Interviewer: The target is a putative DNA-binding, helix-turn-helix domain-containing protein from a viral metagenome.

Target sequence: MKVGRKIRSLRESAGIPVQQAAARSGISRQYWYMIEGDKRNPSIRTLDRMASALGLSVVDLIAEKVAR

Starting nanobody, numbered sequentially: QVQLQESGGGLVQAGGSLRLSCAASGSGFRVLYMGWYRQAPGKEREFVAGINNFGDTNYADSVKGRFTISRDNAKNTVYLQMNSLKPEDTAVYYCAVRVLRYGSGGSPSISLYKYWGQGTQVTVSS

Computed backbone of the complex, before any changes:
């Protein structure tokens, strides 16, 4: 499942810099960037940490994004 | 859907203070980010201050140290405390919110939206 673009869109819309998101999730900035670029397939546990770092749930990360 | 109600603008002398508020109401959404922008006559709208869901703030350099943004998550309300006001702060101030909207019943379908308030005039006399 490719979720990187969605994660980036949600993080940017929430006004959260990668450094803060990475720190809150306990993963490195480089690993966060790789996931956003779909260069790594994160585990469900990693997705859960990333969602929590954005104040969201895993469902929010995988849900279909509709245009605004 | 999402309604924004702004208040707190007005006329104030230089050195004075004003407090702006903006309340977001409605259902089926989660606020991701709240902020204030301003537009002076003949100028483009510019960012003033923003606050995310974790309470982290960001300010334009021109207002740092004088303006403070805060939010009340229970009321979905953002505030802008404006101190040491200068004539250069004269503008229409707009509340902006970025929201995540959900489909009926918490569906996996979501949408990202940005909403603007109607604006409130702030006038600082010298």
């Amino acid at each position: 499942m490719k979720v990187g673009r969605k994660i980036r869109s949600l993080r940017e819309s929430a006004g959260i810099p990668v450094q803060q998101a990475a720190a809150r999730s306990g993963i490195s900035r480089q690993y966060w960037y790789m996931i956003e670029g779909d260069k790594r397939n994160p585990s469900i546990r990693t997705l859960d940490r990333m969602a929590s770092a954005l104040g969201l749930s895993v469902v929010d990360l995988i849900a279909e994004k509709v245009a605004r | 859907q999402v309604q924004l109600q702004e208040s707190g603008g007005g006329l104030v002398q230089a050195g004075g203070s004003l407090r702006l508020s903006c309340a977001a109401s409605g259902s089926g959404f989660r606020v991701l980010y709240m902020g204030w922008y301003r537009q002076a006559p003949g100028k483009e709208r510019e960012f003033v201050a923003g606050i995310n869901n974790f309470g982290d703030t960001n300010y334009a350099d021109s207002v740092k140290g004088r303006f403070t943004i805060s939010r009340d998550n229970a009321k979905n309300t953002v505030y802008l405390q404006m101190n040491s006001l200068k004539p250069e702060d004269t503008a229409v101030y707009y509340c902006a919110v970025r929201v995540l909207r959900y489909g009926s019943g918490g569906s996996p379908s979501i949408s990202l939206y940005k909403y603007w308030g109607q604006g409130t005039q702030v006038t600082v006399s010298s």

Designer: All structures and binding outcomes here are computer predictions, not laboratory measurements.

Interviewer: Is the target predicted to be bound less tightly with alanine in place of the binder's Tyr33?

Designer: Yes, far less tightly. The tyrosine, in CDR1, rests against target Ala14 and Gly15, and with alanine no reliable complex emerges. A methyl group is probably too small to cover that patch.

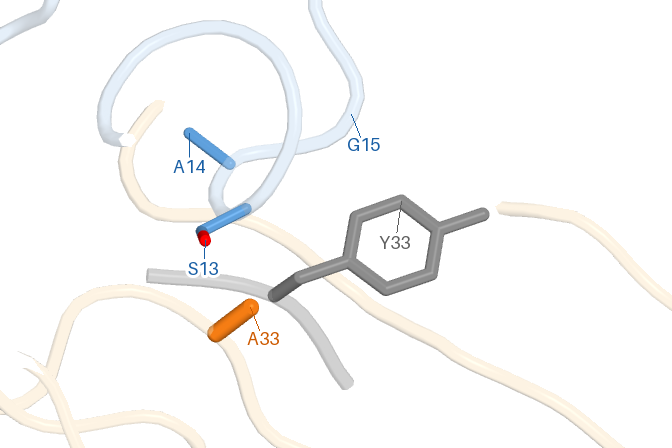
Alanine in place of Tyr33 near target Ala14 and Gly15, with the old side chain gray, the new one orange and target residues blue. These views use one predicted model apiece and draw its polar contacts as dashes; the text goes by what most predictions agree on, which may be fewer bonds.

Interviewer: Does asparagine in place of Arg98, in CDR3, give tighter or looser predicted binding?

Designer: Tighter. Arginine touches target Ser13 and hydrogen-bonds to the backbone of Glu12. Asparagine bonds to Ser13's backbone instead, perhaps with less flexibility to give up. This variant becomes the template, the best design so far.

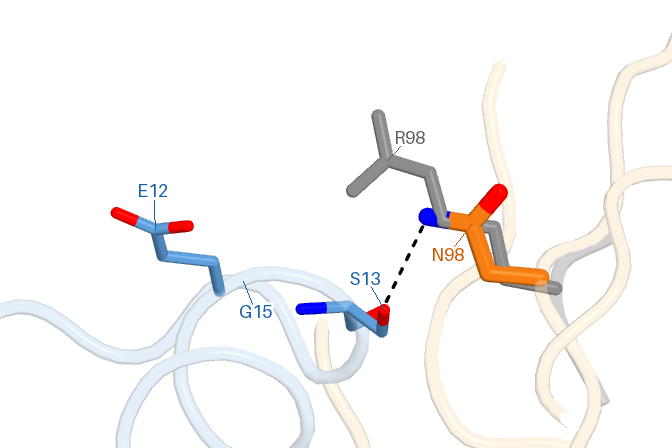
Asparagine in place of Arg98, near target Glu12 and Ser13.

Interviewer: Is modelled binding preserved, improved or reduced with histidine in place of Leu100?

Designer: Greatly reduced. This CDR3 leucine lies against target Asp60, while histidine yields no trustworthy pose. A rigid, polar ring may fit poorly here, so leucine stays.

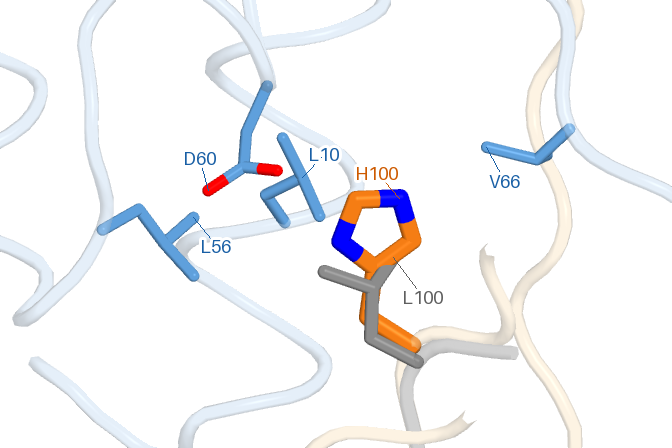
Histidine in place of Leu100, near target Leu10, Leu56 and Asp60.

Interviewer: Histidine in place of Tyr33 would impair predicted recognition. True?

Designer: Not true; it holds steady. Histidine covers target Ala14 and Gly15 as tyrosine does. Given the alanine result, a flat ring seems to matter more than the hydroxyl. With no gain, the template keeps tyrosine.

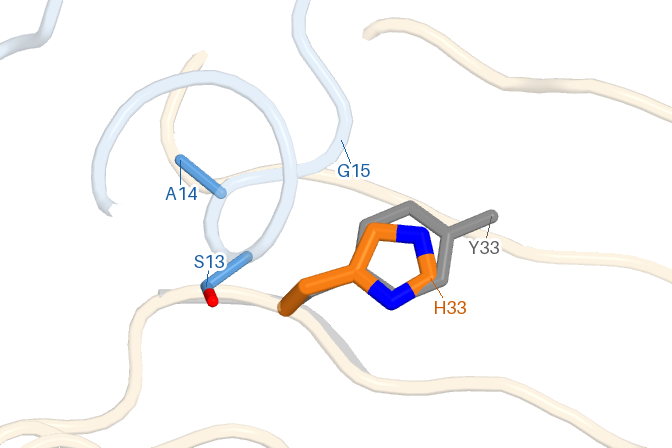
Histidine in place of Tyr33, near target Ala14 and Gly15.

Interviewer: Would isoleucine in place of Leu100 hurt how the binder sticks?

Designer: No, it's predicted to help, and it joins the template. Where leucine leans on target Asp60, isoleucine only grazes Asp60 and Leu10. Those contacts don't explain the gain, though its branching may steady the loop.

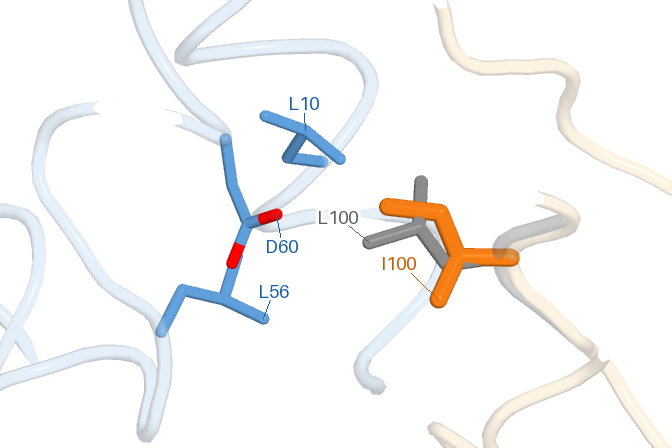
Isoleucine in place of Leu100, near target Leu10 and Asp60.

Interviewer: Is a looser hold expected with lysine in place of Tyr102, in CDR3?

Designer: Yes, so tyrosine stays. It both packs against and hydrogen-bonds to target Asp60, whereas lysine finds no lasting partner despite its opposite charge. The loop's contacts shift too: binder Ser109 meets target Lys65, and binder Ile110 meets Lys6 and Asp60 but loses its backbone bonds to Glu64 and Val66.

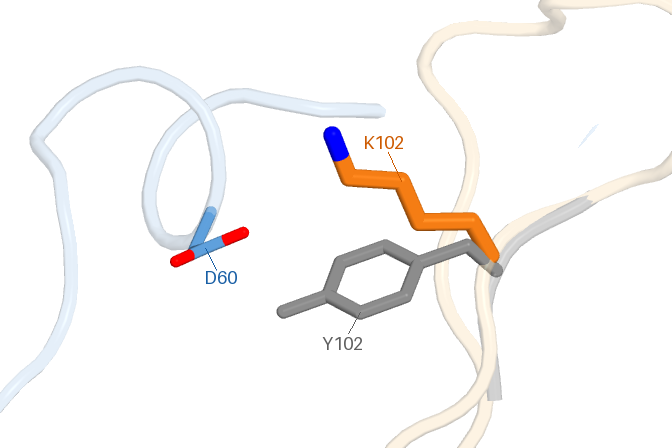
Lysine in place of Tyr102, near target Asp60.

Interviewer: With leucine in place of Asn52, in CDR2, is modelled binding tighter or looser?

Designer: Much looser. Asparagine hydrogen-bonds to target Gln20 and the backbone of Gly15. Leucine's side chain can do neither, which may be why no convincing complex forms. The template is unchanged.

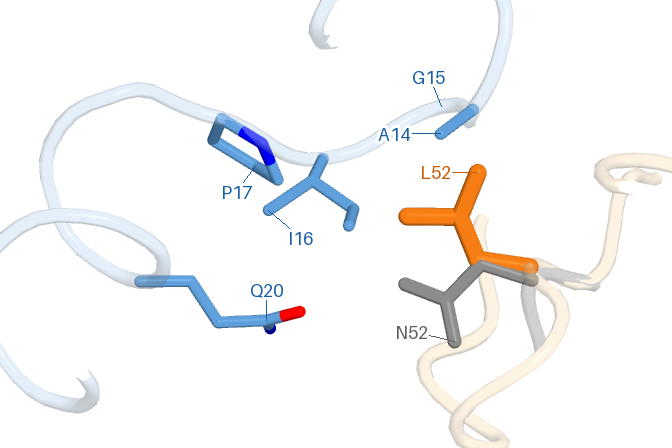
Leucine in place of Asn52, overlaid on the earlier design's pose near target Gly15 and Gln20.

Interviewer: What happens to predicted binding with lysine in place of Tyr113, in CDR3?

Designer: It improves, and lysine is carried forward. Tyrosine lies against the target's terminal Arg68. Lysine keeps that contact and adds a hydrogen bond to its backbone, while binder Ser111 gains contact with target Val66. These additions apparently outweigh having two positive charges close together.

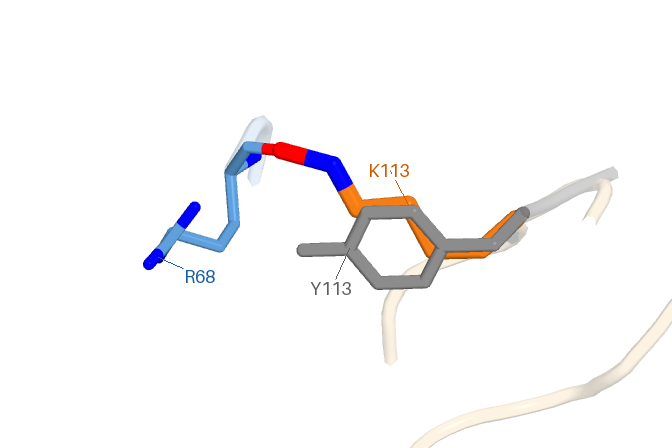
Lysine in place of Tyr113, near target Arg68.

Interviewer: Tyrosine in place of Asn52 would impair modelled recognition. True?

Designer: True, severely, so asparagine stays. In this template it only brushes target Ala14, Gly15, Ile16 and Gln20, yet tyrosine leaves no dependable pose. Together with the leucine trial, this suggests the site needs something small and polar.

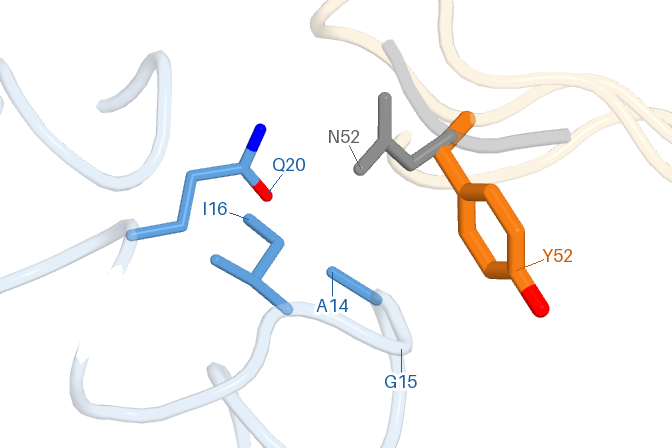
Tyrosine in place of Asn52, near target Ala14, Gly15, Ile16 and Gln20.

Interviewer: Would asparagine in place of Ile110, in CDR3, hurt binding?

Designer: No, it should help, and it enters the template. Isoleucine touches target Ala63 and pairs backbone to backbone with Glu64 and Val66. Asparagine keeps the pairing and adds hydrogen bonds to target Lys6 and Asp60's backbone, plausibly because an amide both accepts and donates.

Elsewhere, binder Ser109 gains target Val66, and binder Leu112 trades Lys65 for Ser13. The binder's Phe54 and Lys113 stop packing against Gly55 and Arg68, respectively.

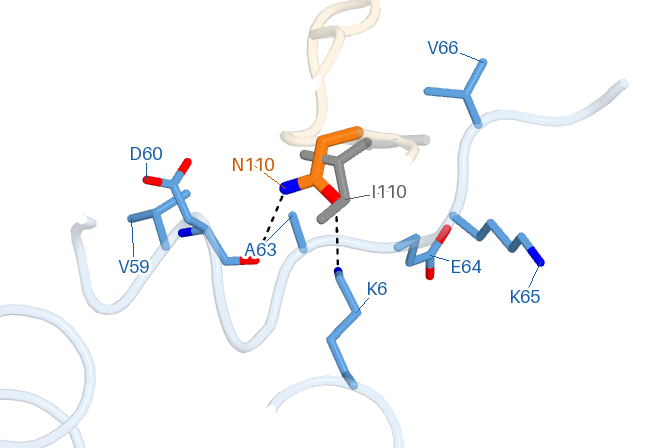
Asparagine in place of Ile110, near target Lys6, Asp60, Glu64 and Val66.

Interviewer: Is the predicted grip weaker with tyrosine in place of Leu32, in CDR1?

Designer: Yes, far weaker. Leucine nestles against target Ser13 and Ala14, and tyrosine gives no credible complex. The larger ring probably lacks room against that helix, so leucine remains.

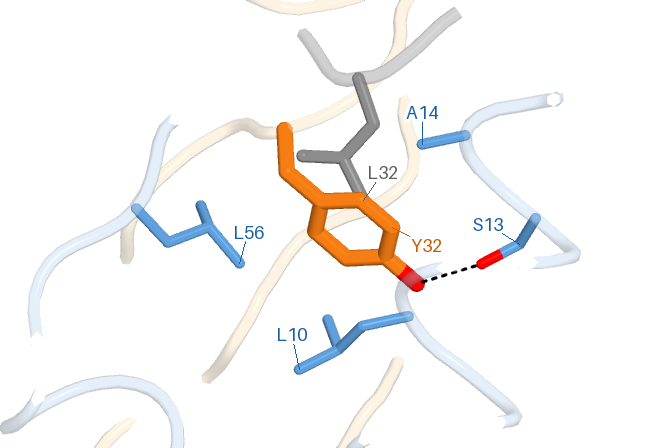
Tyrosine in place of Leu32, near target Ser13 and Ala14.

Interviewer: Does aspartate in place of Asn110 tighten or loosen modelled binding?

Designer: It loosens it greatly, so asparagine stays. The bonds to target Lys6, Asp60, Glu64 and Val66 all vanish. Binder Tyr102 also loses its bond to Asp60, and binder Ser109 and Ser111 leave Val66. Since nonpolar isoleucine is tolerated here, the likely problem is negative charge near the target's Asp60 and Glu64.

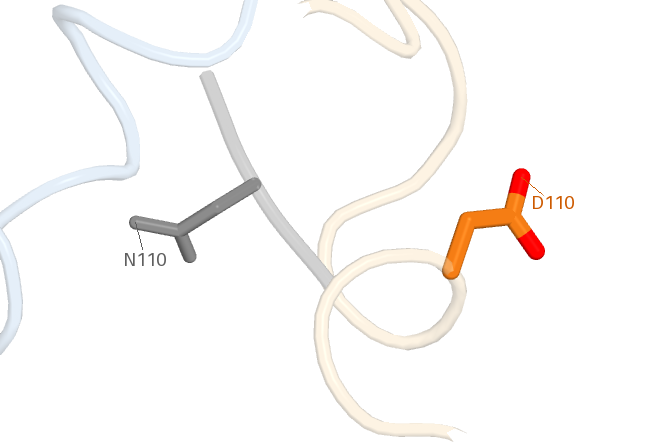
Aspartate in place of Asn110, with the old binder overlaid on the new pose and no target residue near enough to draw.

Interviewer: Is predicted binding preserved, improved or reduced with lysine in place of Asn58, in CDR2?

Designer: Preserved. Neither residue makes a stable contact with the target, which probably explains the indifference. The mutation isn't kept.

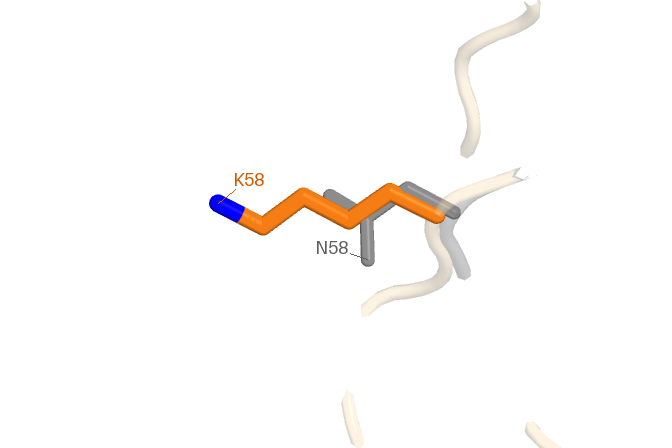
Lysine in place of Asn58, with no target residue near enough to draw.

Interviewer: Lysine in place of Asn98 would impair computed recognition. True?

Designer: True, and by a lot. Asparagine touches target Ser13 and bonds to its backbone, while lysine produces no reliable pose. Arginine does give a complex in the starting design, so length or charge alone can't explain this. Perhaps the planar bonding groups of asparagine and arginine suit the site. Asparagine is retained.

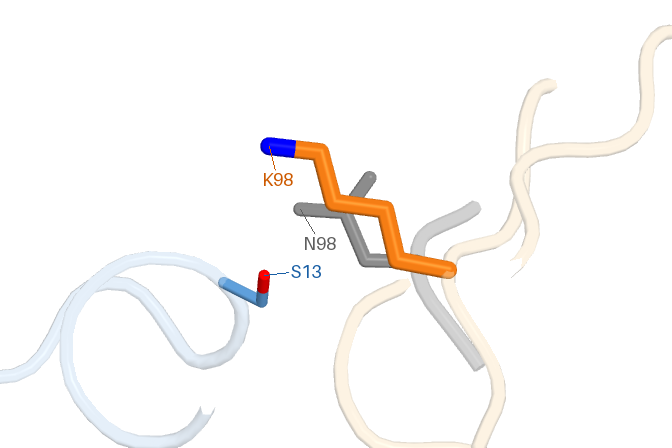
Lysine in place of Asn98, near target Ser13.

Interviewer: Would tryptophan in place of Gly103, in CDR3, hurt binding?

Designer: No, the prediction shows no real effect. Glycine skims target Val66 and tryptophan packs against it, but the added contact brings no clear benefit. The template keeps glycine.

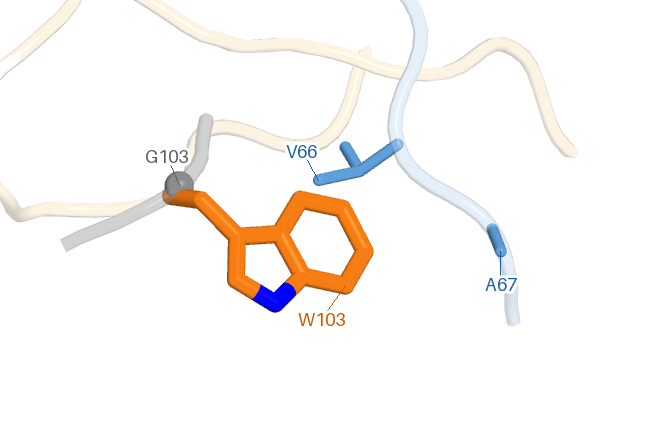
Tryptophan in place of Gly103, near target Val66 and Ala67.

Interviewer: Is the target expected to be held less tightly with lysine in place of Arg101?

Designer: No, about equally. At this CDR3 position both carry a positive charge and only graze target Val66, so little changes. Arginine stays.

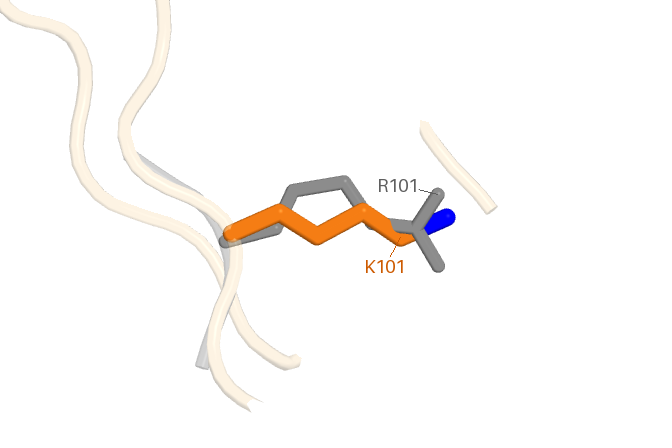
Lysine in place of Arg101, with no target residue near enough to draw.

Interviewer: Which design comes out best overall?

Designer: The template carrying Asn98, Ile100, Asn110 and Lys113, all in CDR3. It is predicted to bind far better than the starting nanobody, with a confidently modelled interface.

Its sequence: QVQLQESGGGLVQAGGSLRLSCAASGSGFRVLYMGWYRQAPGKEREFVAGINNFGDTNYADSVKGRFTISRDNAKNTVYLQMNSLKPEDTAVYYCAVNVIRYGSGGSPSNSLKKYWGQGTQVTVSS

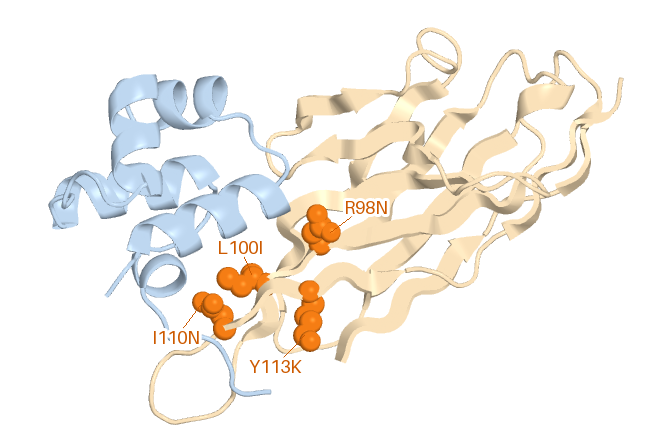
The whole final complex, with the target pale blue, the binder pale orange and the changed side chains as orange spheres.

Interviewer: What does this target want from a binder?

Designer: Around target Ser13 to Gly15, the predictions favor a close fit: leucine at binder position 32, a ring at 33, and asparagines at 52 and 98 to bond with the backbone.

Around target Asp60, they favor isoleucine at binder position 100 and tyrosine at 102. Asparagine at 110 bridges target Lys6 and Asp60 while its backbone pairs with Glu64 and Val66. Lysine is favored at 113, although its contact with target Arg68 doesn't persist.

Other binder contacts are present but untested. Arg30 and Asp56 form salt bridges with target Asp60 and Arg24, respectively. Phe54 packs against target Ile16, Arg24, Ala53 and Leu54, and Leu112 against Ser9, Leu10 and Ser13.

The mutations tried at binder positions 58, 101 and 103 make little difference. The predictions argue against tyrosine at 32, alanine at 33, leucine or tyrosine at 52, lysine at 98 or 102, histidine at 100 and aspartate at 110.